# A nanobody against a YceI family protein, one side chain at a time

A phenylalanine in a surface loop was the landmark of this site on a YceI family protein from Bacteroidota. All three complementarity-determining regions (CDRs) of the starting design, a 124-residue nanobody, met it.

Target sequence: MSAVCNFTIPFGGNADEVFTKAKNVVESQGGIFTGDAHSGNFTIEVFGNKIAGDYTMTGNDLTINITDKPFFVPCATIESMLKSKLA

Starting nanobody: EVQLVESGGGLVKPGGSLRLSCAASGFTFSSYTMAWFRQAPGKEREFVSAIGFLGITRYADSVKGRFTISRDNAKNSLYLQMNSLRAEDTAVYYCAAIRNNSSRYRTASSYDYWGQGTLVTVSS

The predicted pose of the binder on its target:
């Protein structure tokens, strides 16, 4: 694993809604999402490039640890996309 | 109504540059892999480049290092910067859209939506 991202995204609403949105984002890309409104992990492939990570939800904070990504995908790009999809 | 409208084609000398644009409407742009295909006279439509989820790109071998695909999801726009143009790049260039999760992004017949094309001529 050549790169690691860690970031926390505050959210409005409840963790179940955030979990559902996150699951939908991953699965709409053909990815695998495992977990619940407390914690879990995911994997997506894009043009043969693997993006994988895990998350935890505490209060109104979603903490994400990216464990695998293509070197040319910046962490900020992933964070920005997630903020856009989960808000 | 889905629309893809290409622009920016024209006549250019070998070694020159052009920038193609494609304005998209009628679908959720960020959920689609966007691609450029081209068709020269008497030939089949061929894959040029694609840009997908998270801005991840792919290129045909014949254009790598010379062409750069990009997108602006806020403007629903796709771009192709073409540098170091050669006579063999002469073709009608088409903007096309396929779902992000498709493995068939290099196959023209798998694409859901197409533009009308813009002509690029590279000639001395």
């Amino acid at each position: 694993m050549s790169a690691v991202c860690n970031f926390t995204i505050p959210f409005g609403g409840n963790a179940d809604e955030v979990f559902t949105k996150a699951k939908n984002v991953v699965e709409s890309q053909g990815g695998i999402f495992t977990g619940d409104a407390h914690s879990g992990n995911f994997t997506i492939e894009v043009f043969g490039n693997k993006i994988a990570g895990d998350y935890t939800m505490t209060g109104n904070d979603l903490t994400i640890n990216i464990t695998d990504k293509p070197f040319f995908v910046p962490c900020a790009t992933i964070e920005s996309m997630l903020k856009s999809k989960l808000a | 109504e889905v629309q893809l409208v290409e622009s920016g084609g024209g006549l250019v000398k070998p070694g020159g540059s052009l920038r193609l644009s494609c304005a998209a409407s009628g679908f959720t742009f960020s959920s689609y892999t966007m691609a450029w295909f081209r068709q020269a006279p008497g030939k089949e439509r061929e894959f040029v480049s694609a840009i997908g989820f998270l801005g991840i790109t792919r290129y045909a071998d014949s254009v790598k290092g010379r062409f750069t695909i990009s997108r602006d999801n806020a403007k629903n726009s796709l771009y192709l910067q073409m540098n170091s143009l050669r006579a063999e790049d002469t073709a009608v260039y088409y903007c096309a859209a396929i779902r992000n999760n498709s493995s068939r992004y290099r196959t023209a017949s798998s694409y859901d939506y197409w533009g009308q094309g813009t002509l690029v001529t590279v000639s001395s």

Structures and outcomes alike were computed, with each substitution's effect inferred from a predicted complex rather than measured. Numbering runs sequentially along each chain and follows no antibody scheme.

That landmark, target Phe47, lay against binder Thr33, Ile56, Arg58 and Tyr105, and Arg58 also hydrogen-bonded to its backbone. Binder Phe53 and Leu54 covered a largely hydrophobic patch around target Met81, while binder Asn100 rested on target Gln29. Each round applied one substitution to the working design, the best variant up to that point.

## CDR2 beside the Phe47 loop

Round 1 tried I56L, and predicted affinity was lower than for the starting design. Binder Ile56 had nestled against target Val46, Phe47, Phe72 and Val73, whereas the leucine variant could not be placed reliably. Leucine is equally large but branches farther from the backbone, so shape probably mattered.

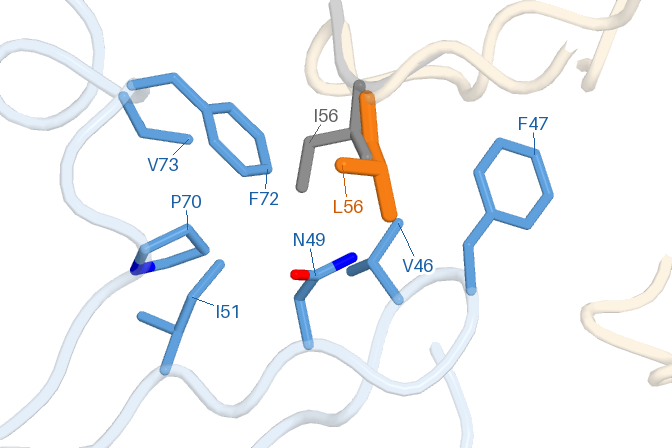
I56L laid onto the earlier pose, with the old side chain gray, the new one orange, and target residues including Val46, Phe47, Phe72 and Val73 blue. Only one of the repeated predictions is pictured each time, with dashes for its possible hydrogen bonds; the discussion ignores those that don't recur across predictions.

In round 2, G52L was a step backward in predicted binding. Binder Gly52 had only grazed target Phe47, and with leucine no dependable complex emerged. Glycine has no side chain, and this spot may have had little room for one.

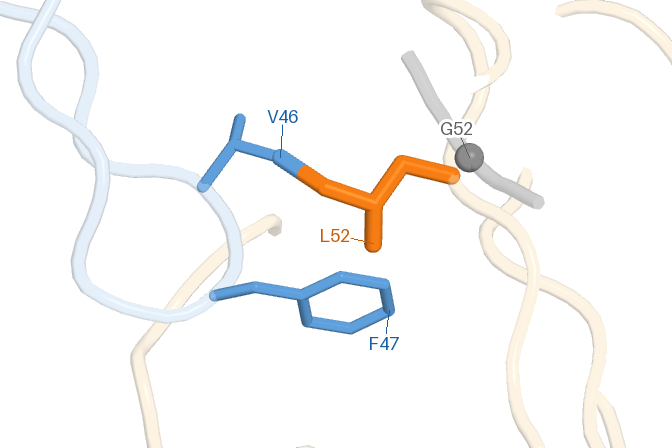
G52L beside target Val46 and Phe47.

## CDR3 and CDR2 around Gln29

With N101Q in round 3, binding was expected to go down. Binder Asn101, in CDR3, had brushed target Ser28, Gln29 and Gly30; the variant's placement was uncertain. Glutamine carries the same amide one carbon farther out, perhaps too far for this edge of the site.

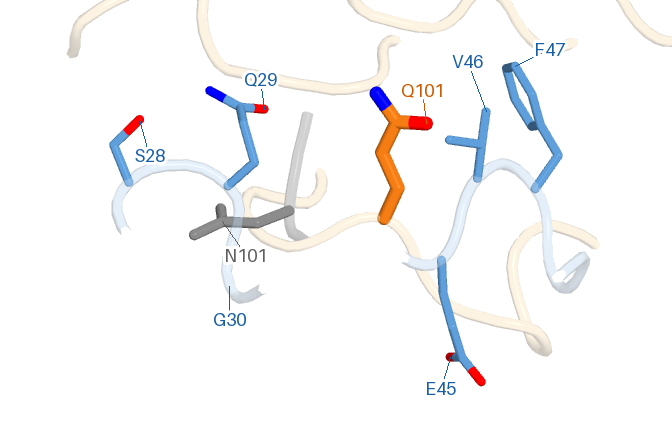
N101Q near target Ser28, Gln29 and Gly30.

F53H, in round 4, hurt modelled binding. Binder Phe53, in CDR2, had pressed against target Gln29, Val46 and Met81, but histidine gave no trustworthy arrangement. Its smaller, more polar ring probably suited the valine and methionine less well.

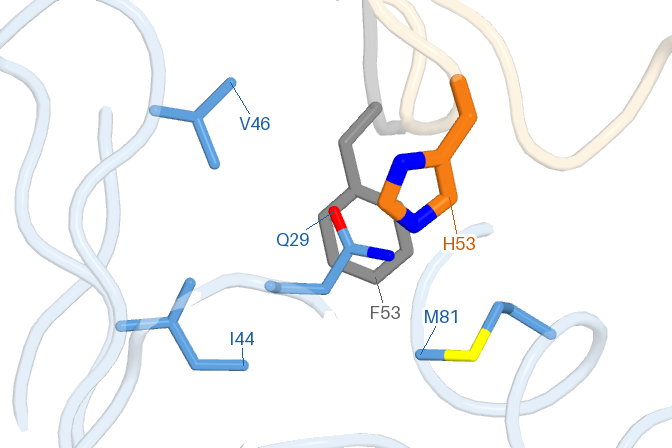
F53H laid onto the earlier pose, with target Gln29, Ile44, Val46 and Met81.

Round 5 brought N101G, predicted to bind more tightly than the working design. Asparagine had skimmed target Ser28, Gln29 and Gly30, and glycine skimmed only the latter two, so no new contact explained the gain. Given the glutamine result, less bulk may have let CDR3 settle more comfortably. N101G was carried forward.

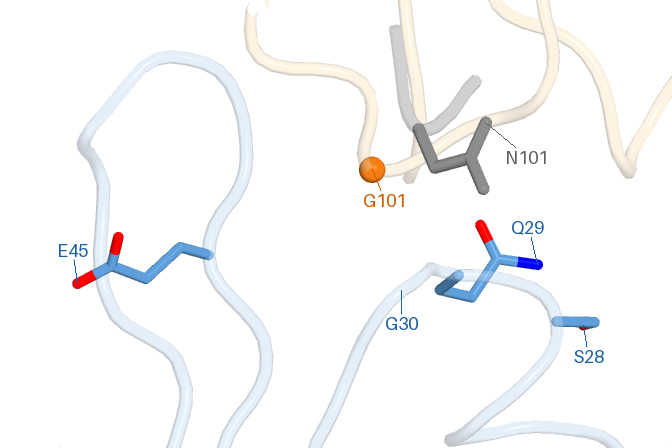
N101G with target Ser28, Gln29, Gly30 and Glu45.

## The rim of the interface

T57A, in round 6, made the nanobody a far poorer binder in the prediction. Binder Thr57, in CDR2, had made only glancing contact with target Phe47, yet the alanine variant had no reliable pose. So light a contact hardly explains the loss; threonine may have supported the local backbone.

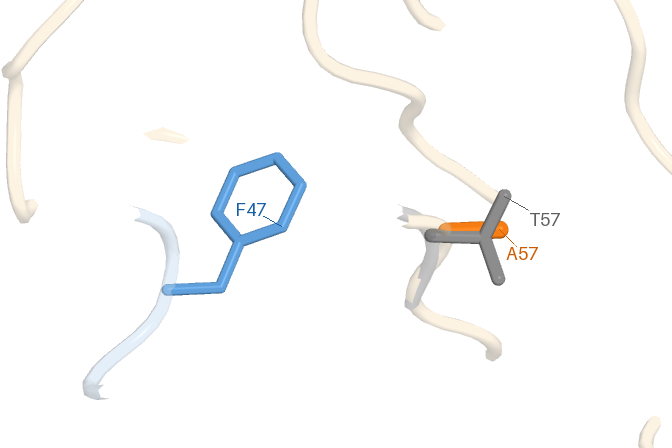
T57A laid onto the earlier pose beside target Phe47.

Round 7 tried S30D in CDR1, and computed affinity was higher. Binder Ser30 had scarcely reached target Lys85. Aspartate formed a salt bridge with that helix residue and a backbone hydrogen bond to target Gln29. Elsewhere, binder Asn100 gained a hydrogen bond to the backbone of target Ser28, while binder Ile56 lost its packing on target Phe47. Pairing opposite charges plausibly drove the gain, and S30D joined the working design.

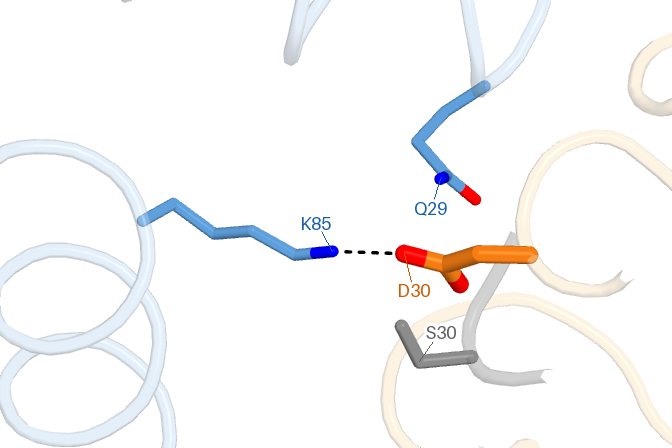
S30D with target Gln29 and Lys85.

## CDR2 against the Met81 helix

In round 8, L54V was a large step backward in predicted binding. Binder Leu54 had reached both Ile51 and Met81 of the target. Valine kept only Met81, although binder Ile56 regained target Phe47. The shorter side chain apparently could not span the gap between strand and helix.

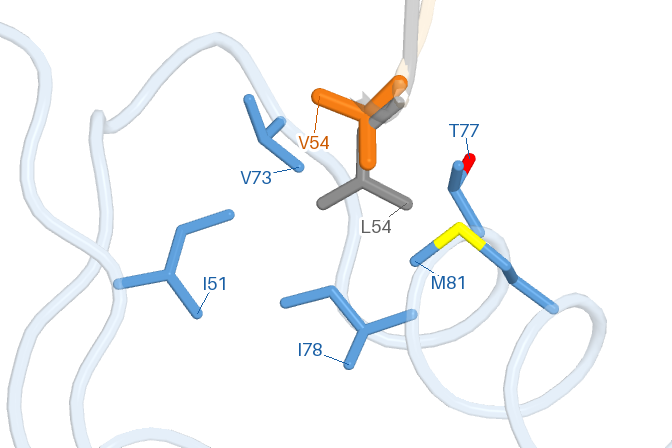
L54V among target Ile51, Ile78 and Met81.

## Along CDR3

With N100K in round 9, binding was expected to fall sharply. Binder Asn100 had hydrogen-bonded to the backbone of target Ser28 and to Gln29, against which it also packed. Lysine held no lasting contact, and binder Asp30 lost its hydrogen bond to target Gln29, though binder Ile56 regained target Phe47. A long, charged side chain seemed a poor fit here.

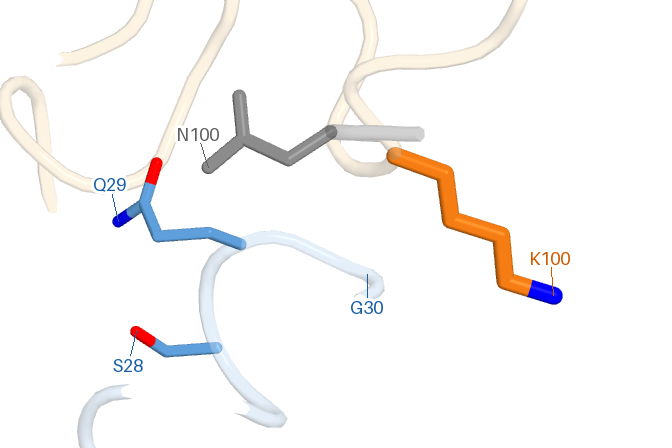
N100K near target Ser28, Gln29 and Gly30.

R104T, in round 10, hurt predicted binding. Neither arginine nor threonine at this binder position touched the target consistently, so the contacts left the result unexplained.

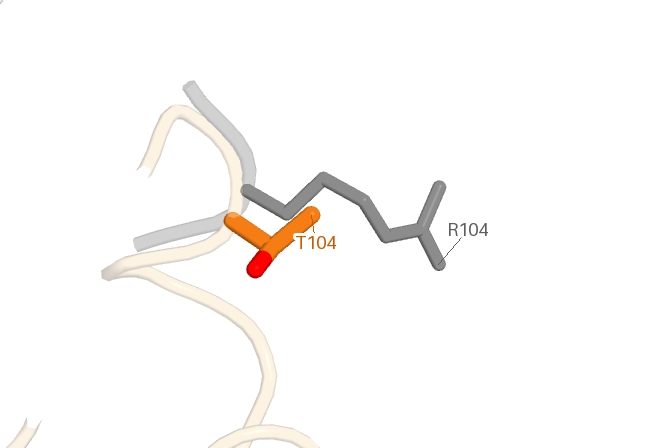
R104T, with no target residue close enough to be drawn.

## From Val46 across to Gln29 and Lys85

Round 11 brought G52M, predicted to bind far more loosely. Binder Gly52 had lightly touched target Val46 and Phe47, and the methionine variant could not be positioned with confidence. Methionine is more flexible than leucine, which suggested that bulk itself was the trouble.

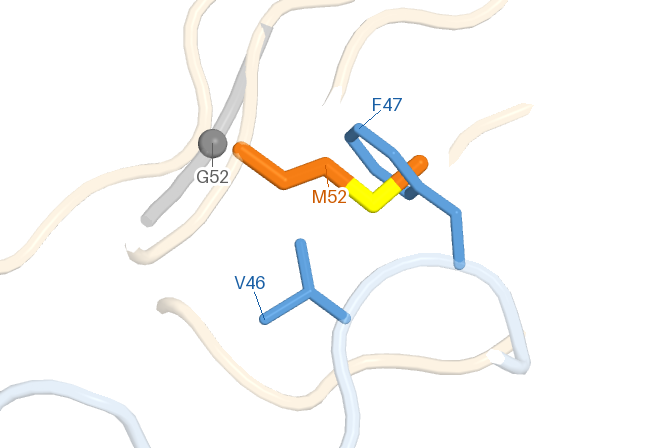
G52M laid onto the earlier pose beside target Val46 and Phe47.

D30F, in round 12, made the modelled binder far inferior to the working design. Binder Asp30 had supplied the salt bridge to target Lys85 and the hydrogen bond to Gln29; phenylalanine left the pose uncertain. An uncharged ring cannot form that salt bridge, and its size may have added to the cost.

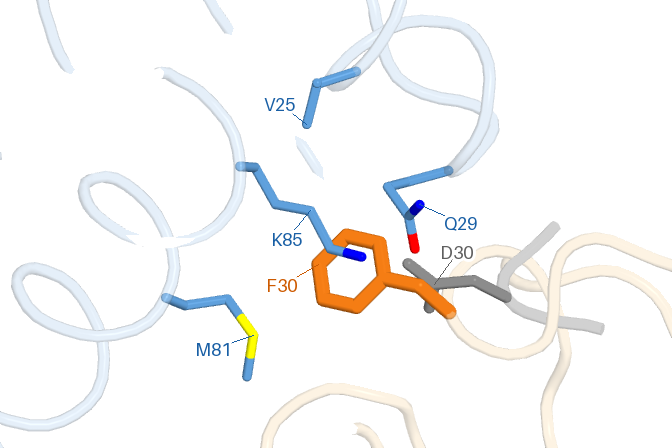
D30F with target Val25, Gln29, Met81 and Lys85.

Round 13 tried F53E, and predicted affinity was much lower. Binder Phe53 had been lying against target Gln29, Ile44, Val46 and Met81, while glutamate yielded no convincing complex. Burying a carboxylate among mostly nonpolar groups was probably costly, even with target Lys85 nearby.

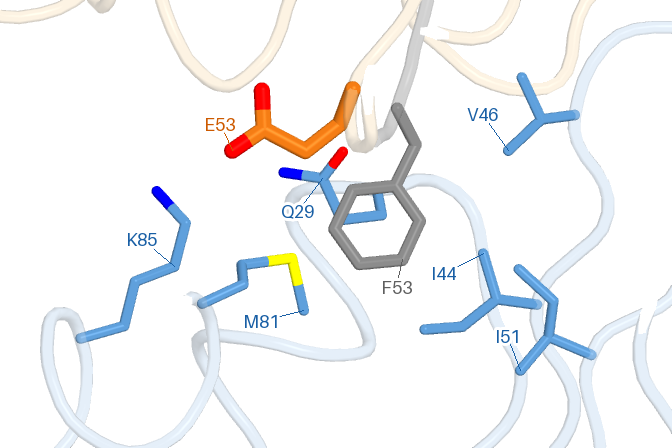
F53E among target Gln29, Ile44, Val46, Met81 and Lys85.

In round 14, N100A was an improvement in predicted binding. Alanine gave up the hydrogen bonds that binder Asn100 had made to target Ser28 and Gln29, but still packed against Gln29. Polar groups must shed water to bond across an interface, so those bonds may have earned little. Together with the lysine result, this suggested a preference for a small side chain. N100A was kept.

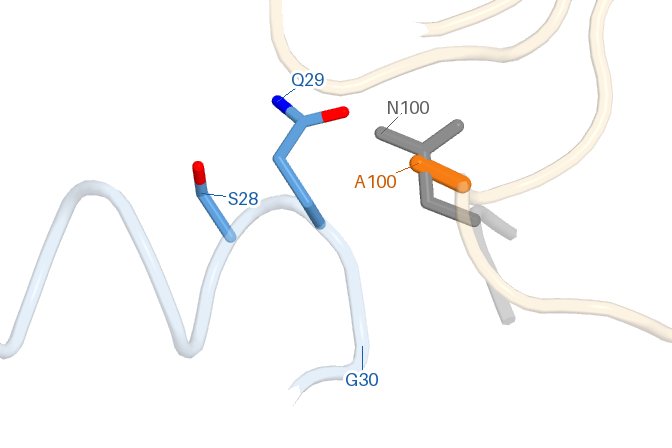
N100A near target Ser28, Gln29 and Gly30.

## CDR2 along Val46 and Phe47

With F53N in round 15, binding was expected to drop steeply. Binder Phe53 had still covered target Gln29, Ile44, Val46 and Met81, and the asparagine variant found no secure placement. Like histidine and glutamate, it presumably lacked the broad nonpolar face that this patch favored.

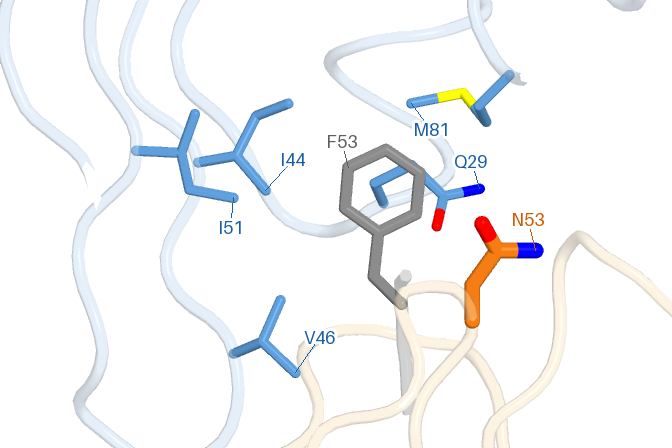
F53N among target Gln29, Ile44, Val46 and Met81.

G52D, in round 16, badly hurt computed binding. Aspartate packed against target Val46 and Phe47, which glycine had merely grazed. Binder Ile56 picked up target Phe47, binder Arg58 reached target Phe72, and binder Gly101 formed a backbone-to-backbone hydrogen bond with target Gly48. However, Arg58 lost its hydrogen bond to the Phe47 backbone. The extra contacts may have reflected a strained fit around a side chain with no room, worsened by burying its charge.

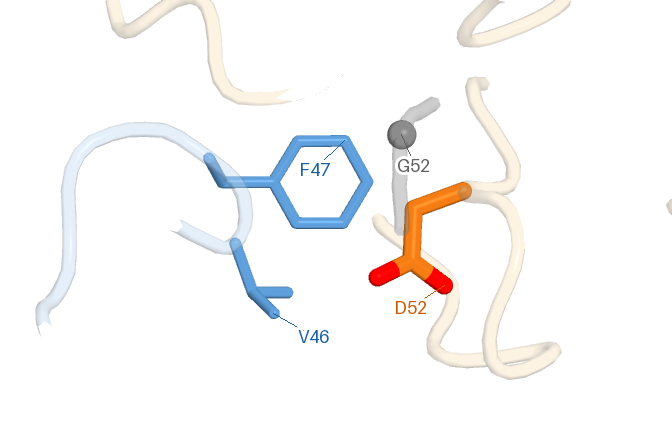
G52D beside target Val46 and Phe47.

Round 17 brought T57I, predicted to bind about as well as the working design, which kept Thr57. Both side chains just brushed target Phe47. Threonine and isoleucine branch at the beta carbon and alanine does not, so that shape may have mattered more than the hydroxyl.

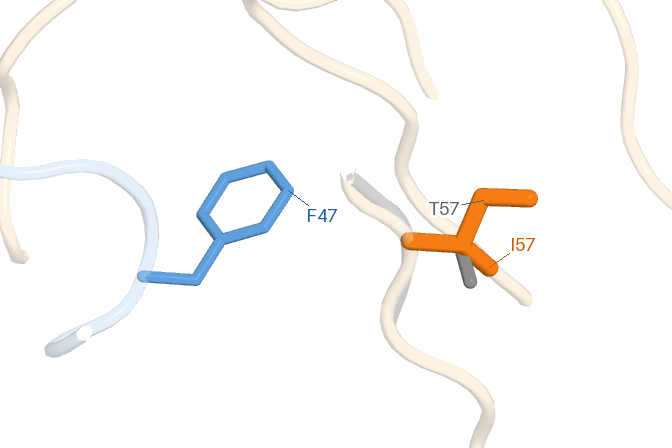
T57I beside target Phe47.

I56W, in round 18, made the nanobody a much weaker binder in the prediction. Binder Ile56 had fitted against target Val46, Phe72 and Val73, but tryptophan gave no reliable pose. Its double ring was probably too large for the space.

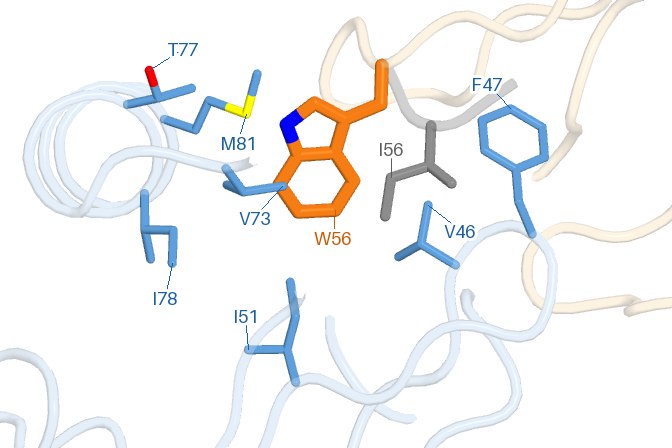
I56W near target Val46, Phe47, Ile51 and Val73.

Round 19 applied I56L to the updated working design, and predicted affinity was again lower. This time leucine had a defined position, keeping target Val46 and Val73 and adding Phe47 and Asn49, but losing Phe72. Isoleucine's shape seemed the better match for that cluster.

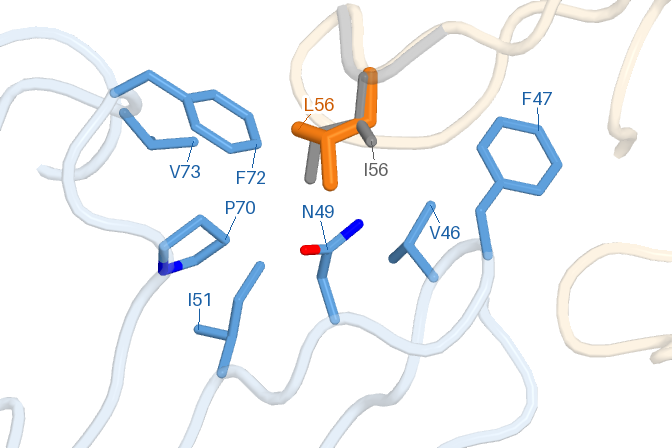
I56L with target Val46, Phe47, Asn49, Phe72 and Val73.

## The whole interface

The best design of the series was S30D/N100A/N101G. It was predicted to bind far better than the start, and its interface was modelled with confidence.

Final nanobody: EVQLVESGGGLVKPGGSLRLSCAASGFTFDSYTMAWFRQAPGKEREFVSAIGFLGITRYADSVKGRFTISRDNAKNSLYLQMNSLRAEDTAVYYCAAIRAGSSRYRTASSYDYWGQGTLVTVSS

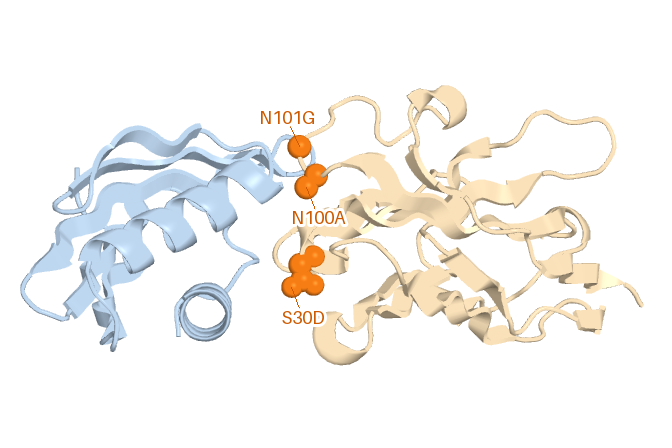
The final complex, with the target pale blue, the binder pale orange and the side chains changed by S30D/N100A/N101G as orange spheres.

The predictions favored a hydrophobic centre built from CDR2. Binder Phe53 supplied a nonpolar ring against target Gln29, Ile44, Val46 and Met81. Binder Leu54 had the length to reach the target helix at Ile78 and Met81, and beta-branched binder Ile56 fitted target Val46, Phe72 and Val73. Binder Thr33, Ala50, Arg58 and Tyr105 surrounded target Phe47, with Arg58 bonded to its backbone, although none of those positions was varied.

Around that centre, the predictions favored a binder with aspartate at position 30 facing target Lys85, small residues at 100 and 101, glycine at 52 and a beta-branched residue at 57. Arginine was also preferred to threonine at 104, for no evident reason. They disfavored polar replacements at 53, a shorter side chain at 54, a larger or differently branched one at 56, and added bulk at 52, 100 or 101.